# Mutating an antibody Fv against a major tropism determinant domain

The target was a Major tropism determinant N-terminal domain-containing protein from Eubacteriales.

Target sequence: MENNKTLICIRRGTKSELKEIVLQEGELGFTTDTHELYIGSDCGNLLLSKGKRKRKNSDKEKKSEGC

Starting heavy (HC) and light (LC) variable domains, each numbered sequentially: VH: QVQLQESGPGLVKPSETLSLTCTVSGGSISGRNFLWGWIRQPPGKGLEWIGSINFIGITYYNPSLKSRVTISVDTSKNQFSLKMNSMTAADTAVYYCARILLEIKSGNFQPKSTYVQYWGQGTLVTVSS VL: QSALTQPPSVSGAPGQRVAISCTGSSANIGAGGDVHWYQQLPRTAPKLLIYGNSNRASGVPDRFSGSQSGTSASLVITGLQPEDEADYFCQSSGNGPRDIVFGTGTKVTVL

The predicted pose of the binder on its target:
């Protein structure tokens, strides 16, 4: 009966491991040591979220750059 | 049917800098599962990996050569390059450019396997005084 | 990190079987790292022969086979042909997963 659910486990590893790859466009990656979520883009791996606690607005980046 | 072609001078004087370029045709240098590498072979001897670069410019170098090697990529020209400083007679070799495949391990960032998929024809570089 | 050790040369008559060993360490082949093989015909660039321990590259005859066990790998050529006379190199990763370490090379001579 419980056979109609799909478990999706995103690609994962340490942050130092992630720095050595470029995720596919739209592919999610989770850093198991720093608990960060990334997405692959034409500009490389973009940080989407940090675990645990929200960051203050002081972390916001400058205007986005073209790719 | 990707093809790789080395270009650059075949003769370099001692202490000078070797500069080689590899032109990629039949495919894009911007593939995410590839590294673009340089490998050399002294006459009658074995193969030595020099270093590799991915399409966004992240480099990986043989620790024994790292201090004098720079690899760069120009995706707009579909090319990547090697510079090697302080050349000596021991650096006389055939230099190959290469496409290196990163075989992805499901669920993990680290590759399952890394190997040379395609080789250029090679260019002899002689270091002579 | 050390080069992988191969015998300098092996030889055989046409139709015979030759084997080339590739000896690494517990840090590379013994840690489950894949081994790849390249054939270099005289005065030519190397080409991929075997990848992922045992998979033949496109166009490679089935008389070439690869295997891995423990800290070593082996390339076997059965039904040896004159055109198999070449240098053969094994390869694994080095300290990092993107490092490339070649074996010392083996010259195969067809008698």
């Amino acid at each position: 009966m419980e056979n109609n659910k799909t478990l999706i486990c995103i690609r994962r590893g340490t942050k130092s491991e992630l720095k050595e790859i470029v995720l596919q466009e739209g592919e999610l990656g989770f850093t198991t040591d720093t608990h960060e979520l990334y997405i692959g883009s034409d500009c490389g791996n973009l940080l989407l979220s940090k675990g645990k606690r929200k960051r203050k607005n002081s972390d916001k980046e400058k205007k986005s750059e073209g790719c | 049917q990707v093809q790789l072609q080395e270009s650059g001078p075949g003769l370099v004087k001692p202490s000078e800098t070797l500069s080689l370029t590899c032109t990629v045709s039949g495919g894009s240098i911007s593939g995410r599962n590839f590294l673009w590498g340089w490998i050399r072979q002294p006459p009658g001897k074995g193969l030595e990996w020099i270093g590799s670069i991915n399409f966004i410019g992240i480099t990986y170098y043989n620790p024994s050569l790292k201090s004098r090697v720079t690899i760069s990529v120009d995706t707009s020209k579909n090319q990547f390059s090697l510079k090697m400083n302080s050349m000596t007679a021991a650096d006389t070799a055939v230099y190959y450019c290469a496409r290196i495949l990163l075989e992805i391990k499901s669920g993990n960032f680290q590759p399952k396997s890394t190997y040379v998929q395609y080789w250029g024809q090679g260019t002899l570089v002689t270091v002579s005084s | 990190q050390s080069a992988l050790t191969q015998p300098p040369s092996v030889s055989g008559a046409p139709g015979q079987r030759v084997a080339i060993s590739c000896t690494g360490s517990s840090a590379n082949i013994g840690a489950g790292g894949d081994v790849h093989w390249y054939q270099q015909l005289p005065r030519t660039a190397p080409k991929l022969l075997i990848y992922g321990n045992s998979n033949r590259a496109s166009g490679v005859p089935d008389r070439f086979s690869g295997s891995q066990s423990g800290t070593s790998a082996s390339l076997v050529i059965t039904g040896l042909q004159p055109e198999d006379e070449a240098d053969y190199f094994c390869q694994s990763s080095g300290n990092g997963p993107r490092d490339i370490v070649f074996g010392t090379g083996t010259k195969v001579t067809v008698l």

All structures and mutation effects described here were inferred from computer predictions, not measured.

## HC loops facing target residues 11 to 42

The first design combined three HC mutations, R to T at position 32, N to R at position 33 and F to W at position 109, and came out behind in the prediction. In the starting design, which remained the reference, HC R32 formed a salt bridge with target D42 and HC N33 hydrogen-bonded to target Q24. HC F109, in CDR-H3, sat in a pocket that included target R11, R12, G13, L18, I21 and F30. The mutant could not be placed reliably on the target, and no single mutation could be blamed.

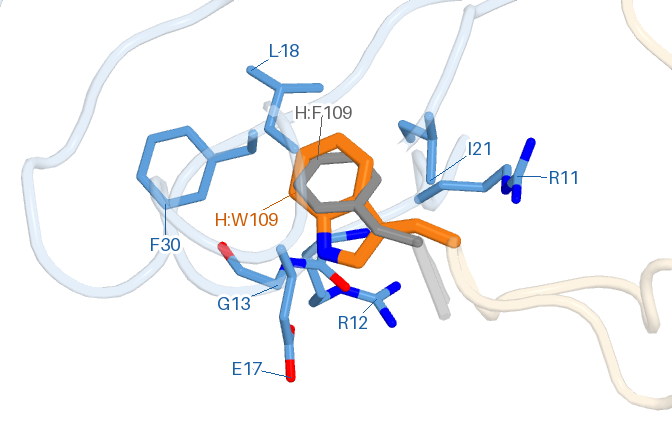
HC F to W at position 109 near target R11, L18, I21 and F30, with the old side chain gray, the new one orange and target residues blue. The close-ups each come from a single predicted structure, whose polar contacts are dashed; only those that persist from model to model count as bonds in the text.

Changing only F to R at HC position 109 was expected to reduce affinity. The modelled binding mode became uncertain. A charged side chain was probably a poor substitute for a ring in a partly hydrophobic pocket bordered by the target's own arginines.

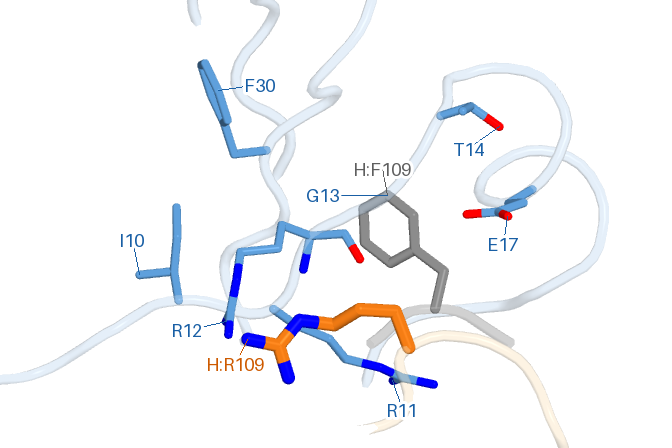
HC F to R at position 109, laid onto the earlier design's pose, near target R11, R12, E17 and F30.

A design with HC R to G at position 32, N to L at position 54 and N to S at position 108 came out far ahead in the prediction. HC G32 gave up the salt bridge and hydrogen bonds of arginine and only grazed target V22, while HC N33 gained packing against V22 and a hydrogen bond to its backbone. In CDR-H2, HC L54 packed against target E20, whereas asparagine had only brushed V22. HC S108 kept the backbone hydrogen bond to target R11.

Removing the long arginine may have let CDR-H1 settle differently, although the credit could not be divided. All three mutations entered the reference.

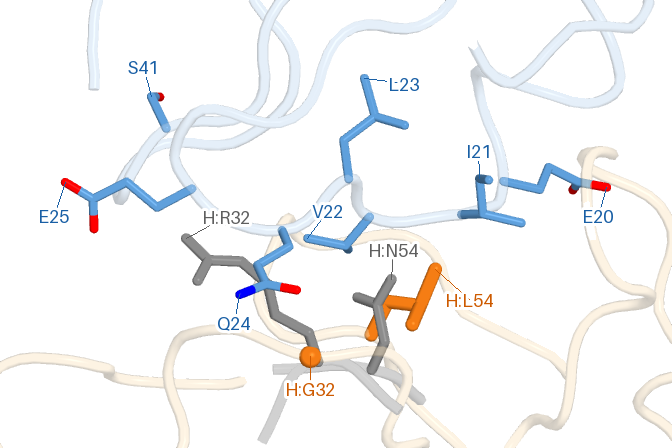
HC R to G at position 32 and N to L at position 54, beside target E20, V22, Q24 and E25.

## Around target E20, V22 and D42

Pairing HC F to I at position 55 with Y to N at position 60 was expected to reduce affinity. HC F55 had rested on target V22 and D42, but isoleucine hardly reached V22. HC Y60 had packed against and hydrogen-bonded to target E20, while asparagine made no lasting contact, and HC L54 lost E20 too. The smaller side chains apparently could not span the same gaps.

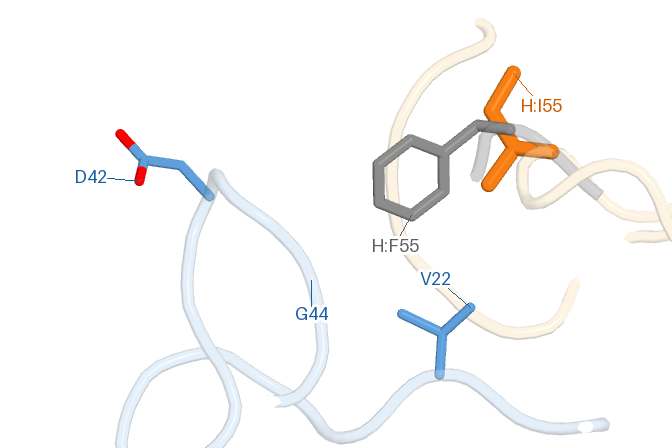
HC F to I at position 55, near target V22, D42 and G44.

With HC Y to A at position 60 and F to I at position 109, the next design fell far behind in the prediction. No dependable complex emerged. The mutations removed both the tyrosine holding target E20 and the ring filling the pocket, and either loss could have mattered.

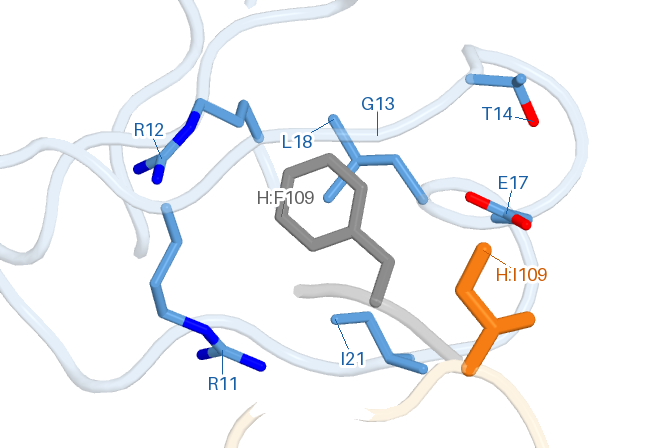
HC F to I at position 109, laid onto the earlier design's pose, near target R11, R12, L18 and I21.

HC L to D at position 54, together with LC R to S at position 98, was expected to reduce affinity sharply. Both original residues had packed against target E20, and LC R98, in CDR-L3, had also formed a salt bridge and a hydrogen bond with it. The mutant's placement was uncertain, but swapping a nearby positive charge for a negative one plausibly made this glutamate harder to accommodate.

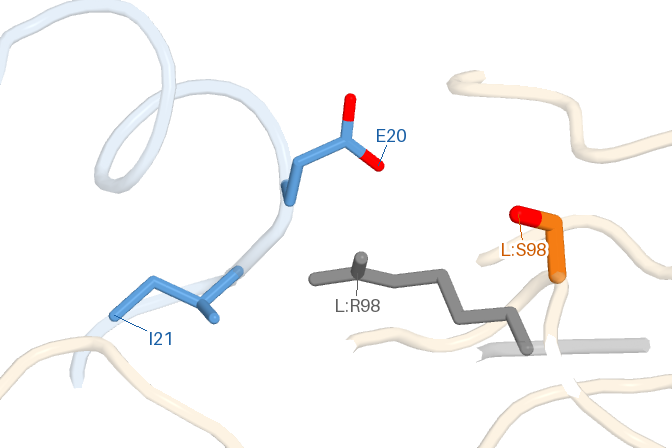
LC R to S at position 98, beside target E20 and I21.

A lone mutation in CDR-H1, S to R at HC position 30, was expected to enhance affinity. Serine had made no stable contact, whereas the longer arginine hydrogen-bonded to the backbone of target D42. Its positive charge may also have suited that acidic loop. This design became the reference.

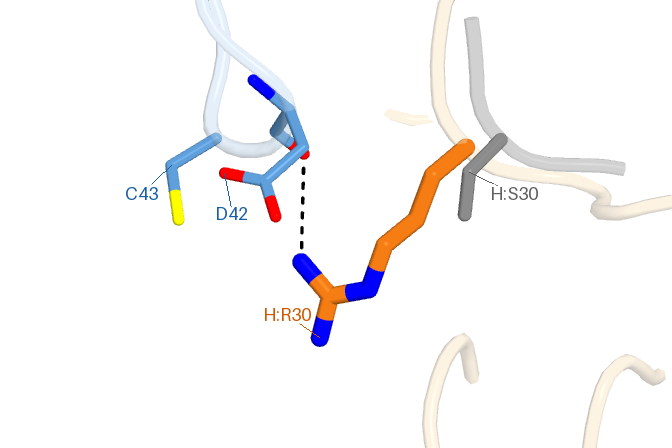
HC S to R at position 30, beside target D42 and C43.

Next came HC G to N at position 32 with L to E at position 54, which finished far behind in the prediction. The model found no convincing way to dock it. As with aspartate earlier, an acid replaced the leucine facing target E20, suggesting charge repulsion, though asparagine might also have crowded the space near target V22.

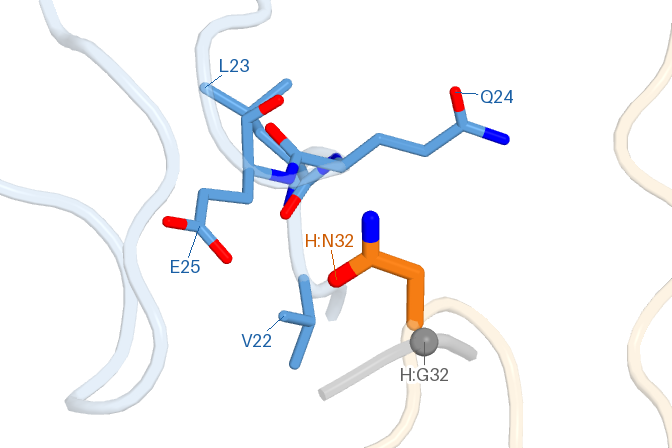
HC G to N at position 32, laid onto the earlier design's pose, near target V22, L23, Q24 and E25.

## CDR-H3, CDR-L3 and CDR-H2

Mutating HC I to F at position 104 and F to L at position 109 was expected to reduce affinity greatly. HC F104 kept isoleucine's contact with target I21 and added R11. HC L109 stayed in the pocket but no longer touched target E17, G29 or F30, and HC N33 stopped packing on target V22. Leucine seemed to underfill the pocket, although the new ring at 104 could have contributed to the decline.

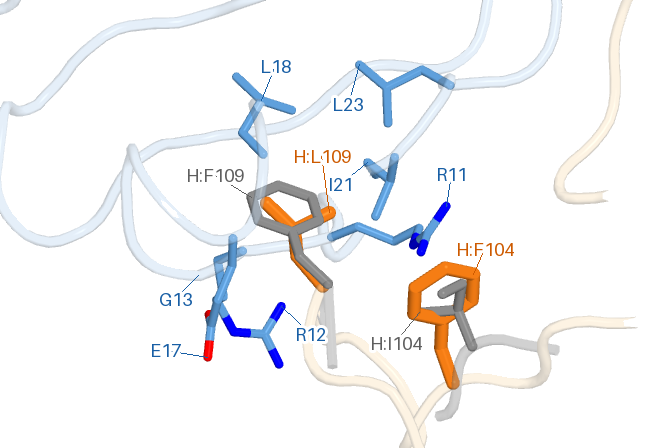
HC I to F at position 104 and F to L at position 109, near target R11, R12, L18 and I21.

D to E at LC position 99 left predicted affinity essentially unchanged. Neither acid engaged the target consistently, so the extra length had little to act on. The reference kept aspartate.

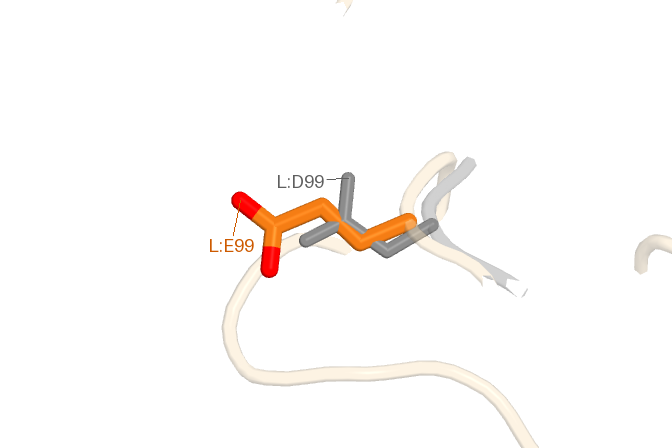
LC D to E at position 99, with no target residue close enough to be drawn.

The design carrying HC S to Q at position 108 and F to Q at position 109 came out far behind in the prediction. Its position on the target was unresolved. HC S108 had bonded to target R11 through its backbone, which glutamine could also supply, so replacing the pocket's ring with a flexible polar side chain was the likelier cause.

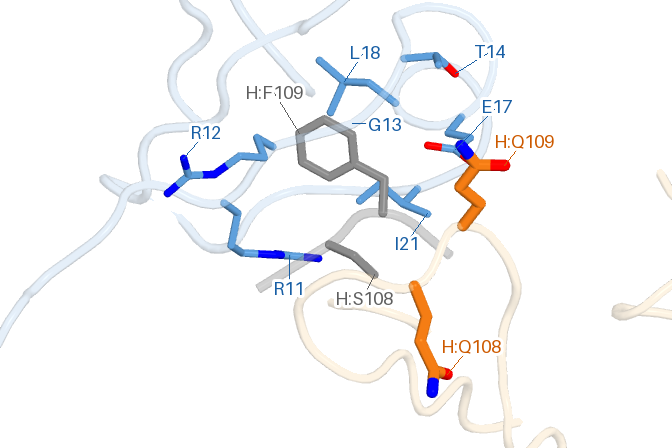
HC S to Q at position 108 and F to Q at position 109, laid onto the earlier design's pose, near target R11, R12, L18 and I21.

On its own, L to V at HC position 54 was expected to reduce affinity severely. Valine lost leucine's packing against target E20 and only skimmed V22, while HC N33 lost both its packing and its hydrogen bond to V22. Being hydrophobic was evidently not enough: leucine's reach and shape seemed to support the neighbouring loop as well.

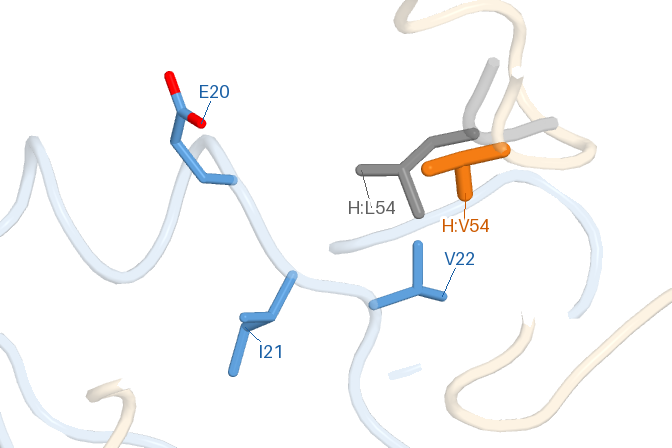
HC L to V at position 54, near target E20, I21 and V22.

## Around target R11 and I21

HC I to L at position 104, combined with LC G to N at position 33, came out ahead in the prediction. Leucine retained the contact with target I21 and also packed against R11, while LC position 33 stayed clear of the target. Elsewhere, HC R30, N33 and F55 gained packing on target D42, I21 and G44, respectively, although LC R98 lost its salt bridge to target E20.

The contacts pointed to leucine, but an indirect effect of the LC mutation could not be excluded. Both were carried into the reference.

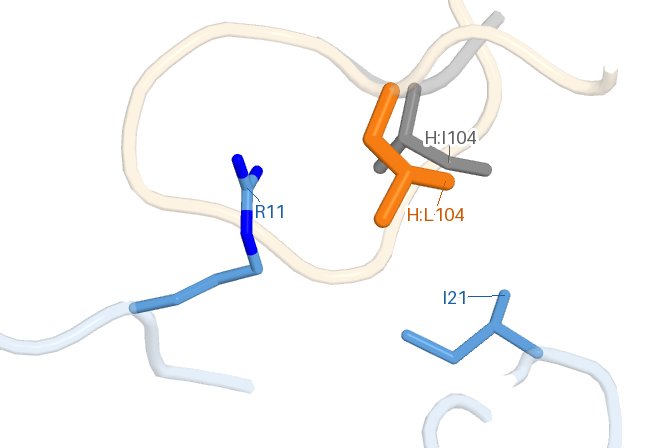
HC I to L at position 104, beside target R11 and I21.

Predicted affinity held about level with S to G at HC position 106. Both residues made only glancing contact with target R11. HC F109 lost its backbone hydrogen bond to target R12 without evident cost, and the reference kept serine.

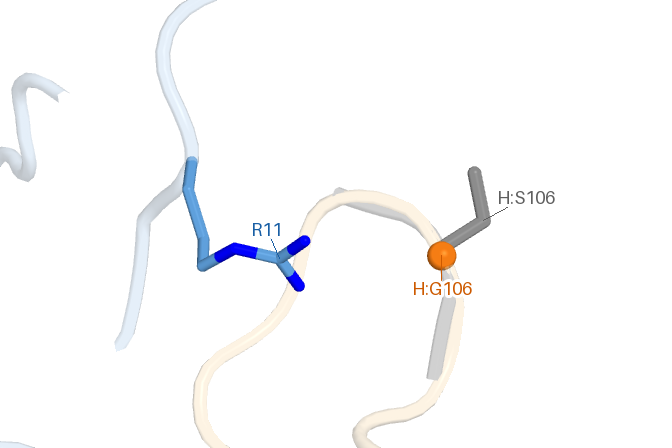
HC S to G at position 106, near target R11.

F to H at HC position 109 was expected to reduce affinity, and was not adopted. Histidine kept much of the packing and hydrogen-bonded to the backbone of target R11 and G13, but lost contact with target G29 and F30. Those polar bonds apparently did not make up for a smaller, less hydrophobic ring.

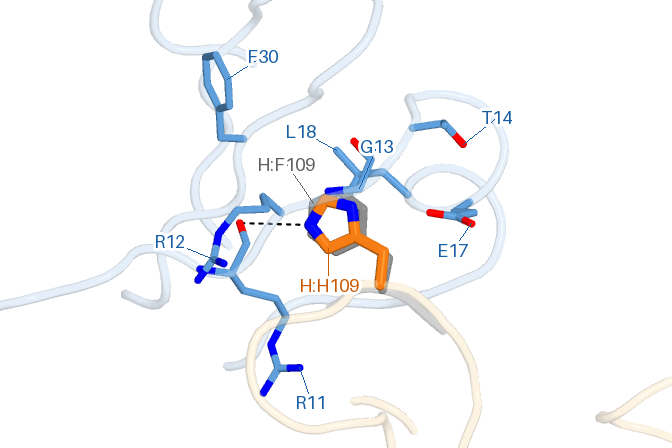
HC F to H at position 109, near target R11, G13, L18 and F30.

## The whole interface

The best design came out far ahead of the start in the prediction, with a confidently modelled interface. It carried HC R30, G32, L54, L104 and S108, plus LC N33.

Its sequence was: VH: QVQLQESGPGLVKPSETLSLTCTVSGGSIRGGNFLWGWIRQPPGKGLEWIGSILFIGITYYNPSLKSRVTISVDTSKNQFSLKMNSMTAADTAVYYCARILLELKSGSFQPKSTYVQYWGQGTLVTVSS VL: QSALTQPPSVSGAPGQRVAISCTGSSANIGAGNDVHWYQQLPRTAPKLLIYGNSNRASGVPDRFSGSQSGTSASLVITGLQPEDEADYFCQSSGNGPRDIVFGTGTKVTVL

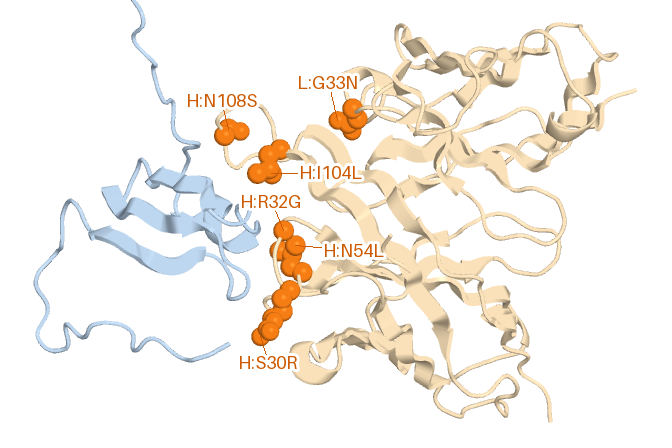
The whole final complex, with the target pale blue, the binder pale orange and side chains that differ from the start as orange spheres.

The predictions favored phenylalanine at HC 109, filling the pocket from target R11 to F30. Arginine and histidine each did worse there, as did every combination that replaced it. Nearby, they favored leucine at HC 104 against target R11 and I21, while the CDR-H3 backbone bonded to R11 and R12.

Around target E20, they favored leucine at HC 54, with tyrosine retained at HC 60 and arginine at LC 98. Along target V22 and D42, the preferred set was arginine at HC 30, glycine at 32, asparagine at 33 and phenylalanine at 55. Apart from HC 30, 54 and 109, these preferences rested on combined mutations and were less certain.

The changes to avoid, according to the predictions, were losing the aromatic side chains, shortening HC L54 and, probably, placing an acid beside target E20. The conservative mutations at HC 106 and LC 99 made little difference.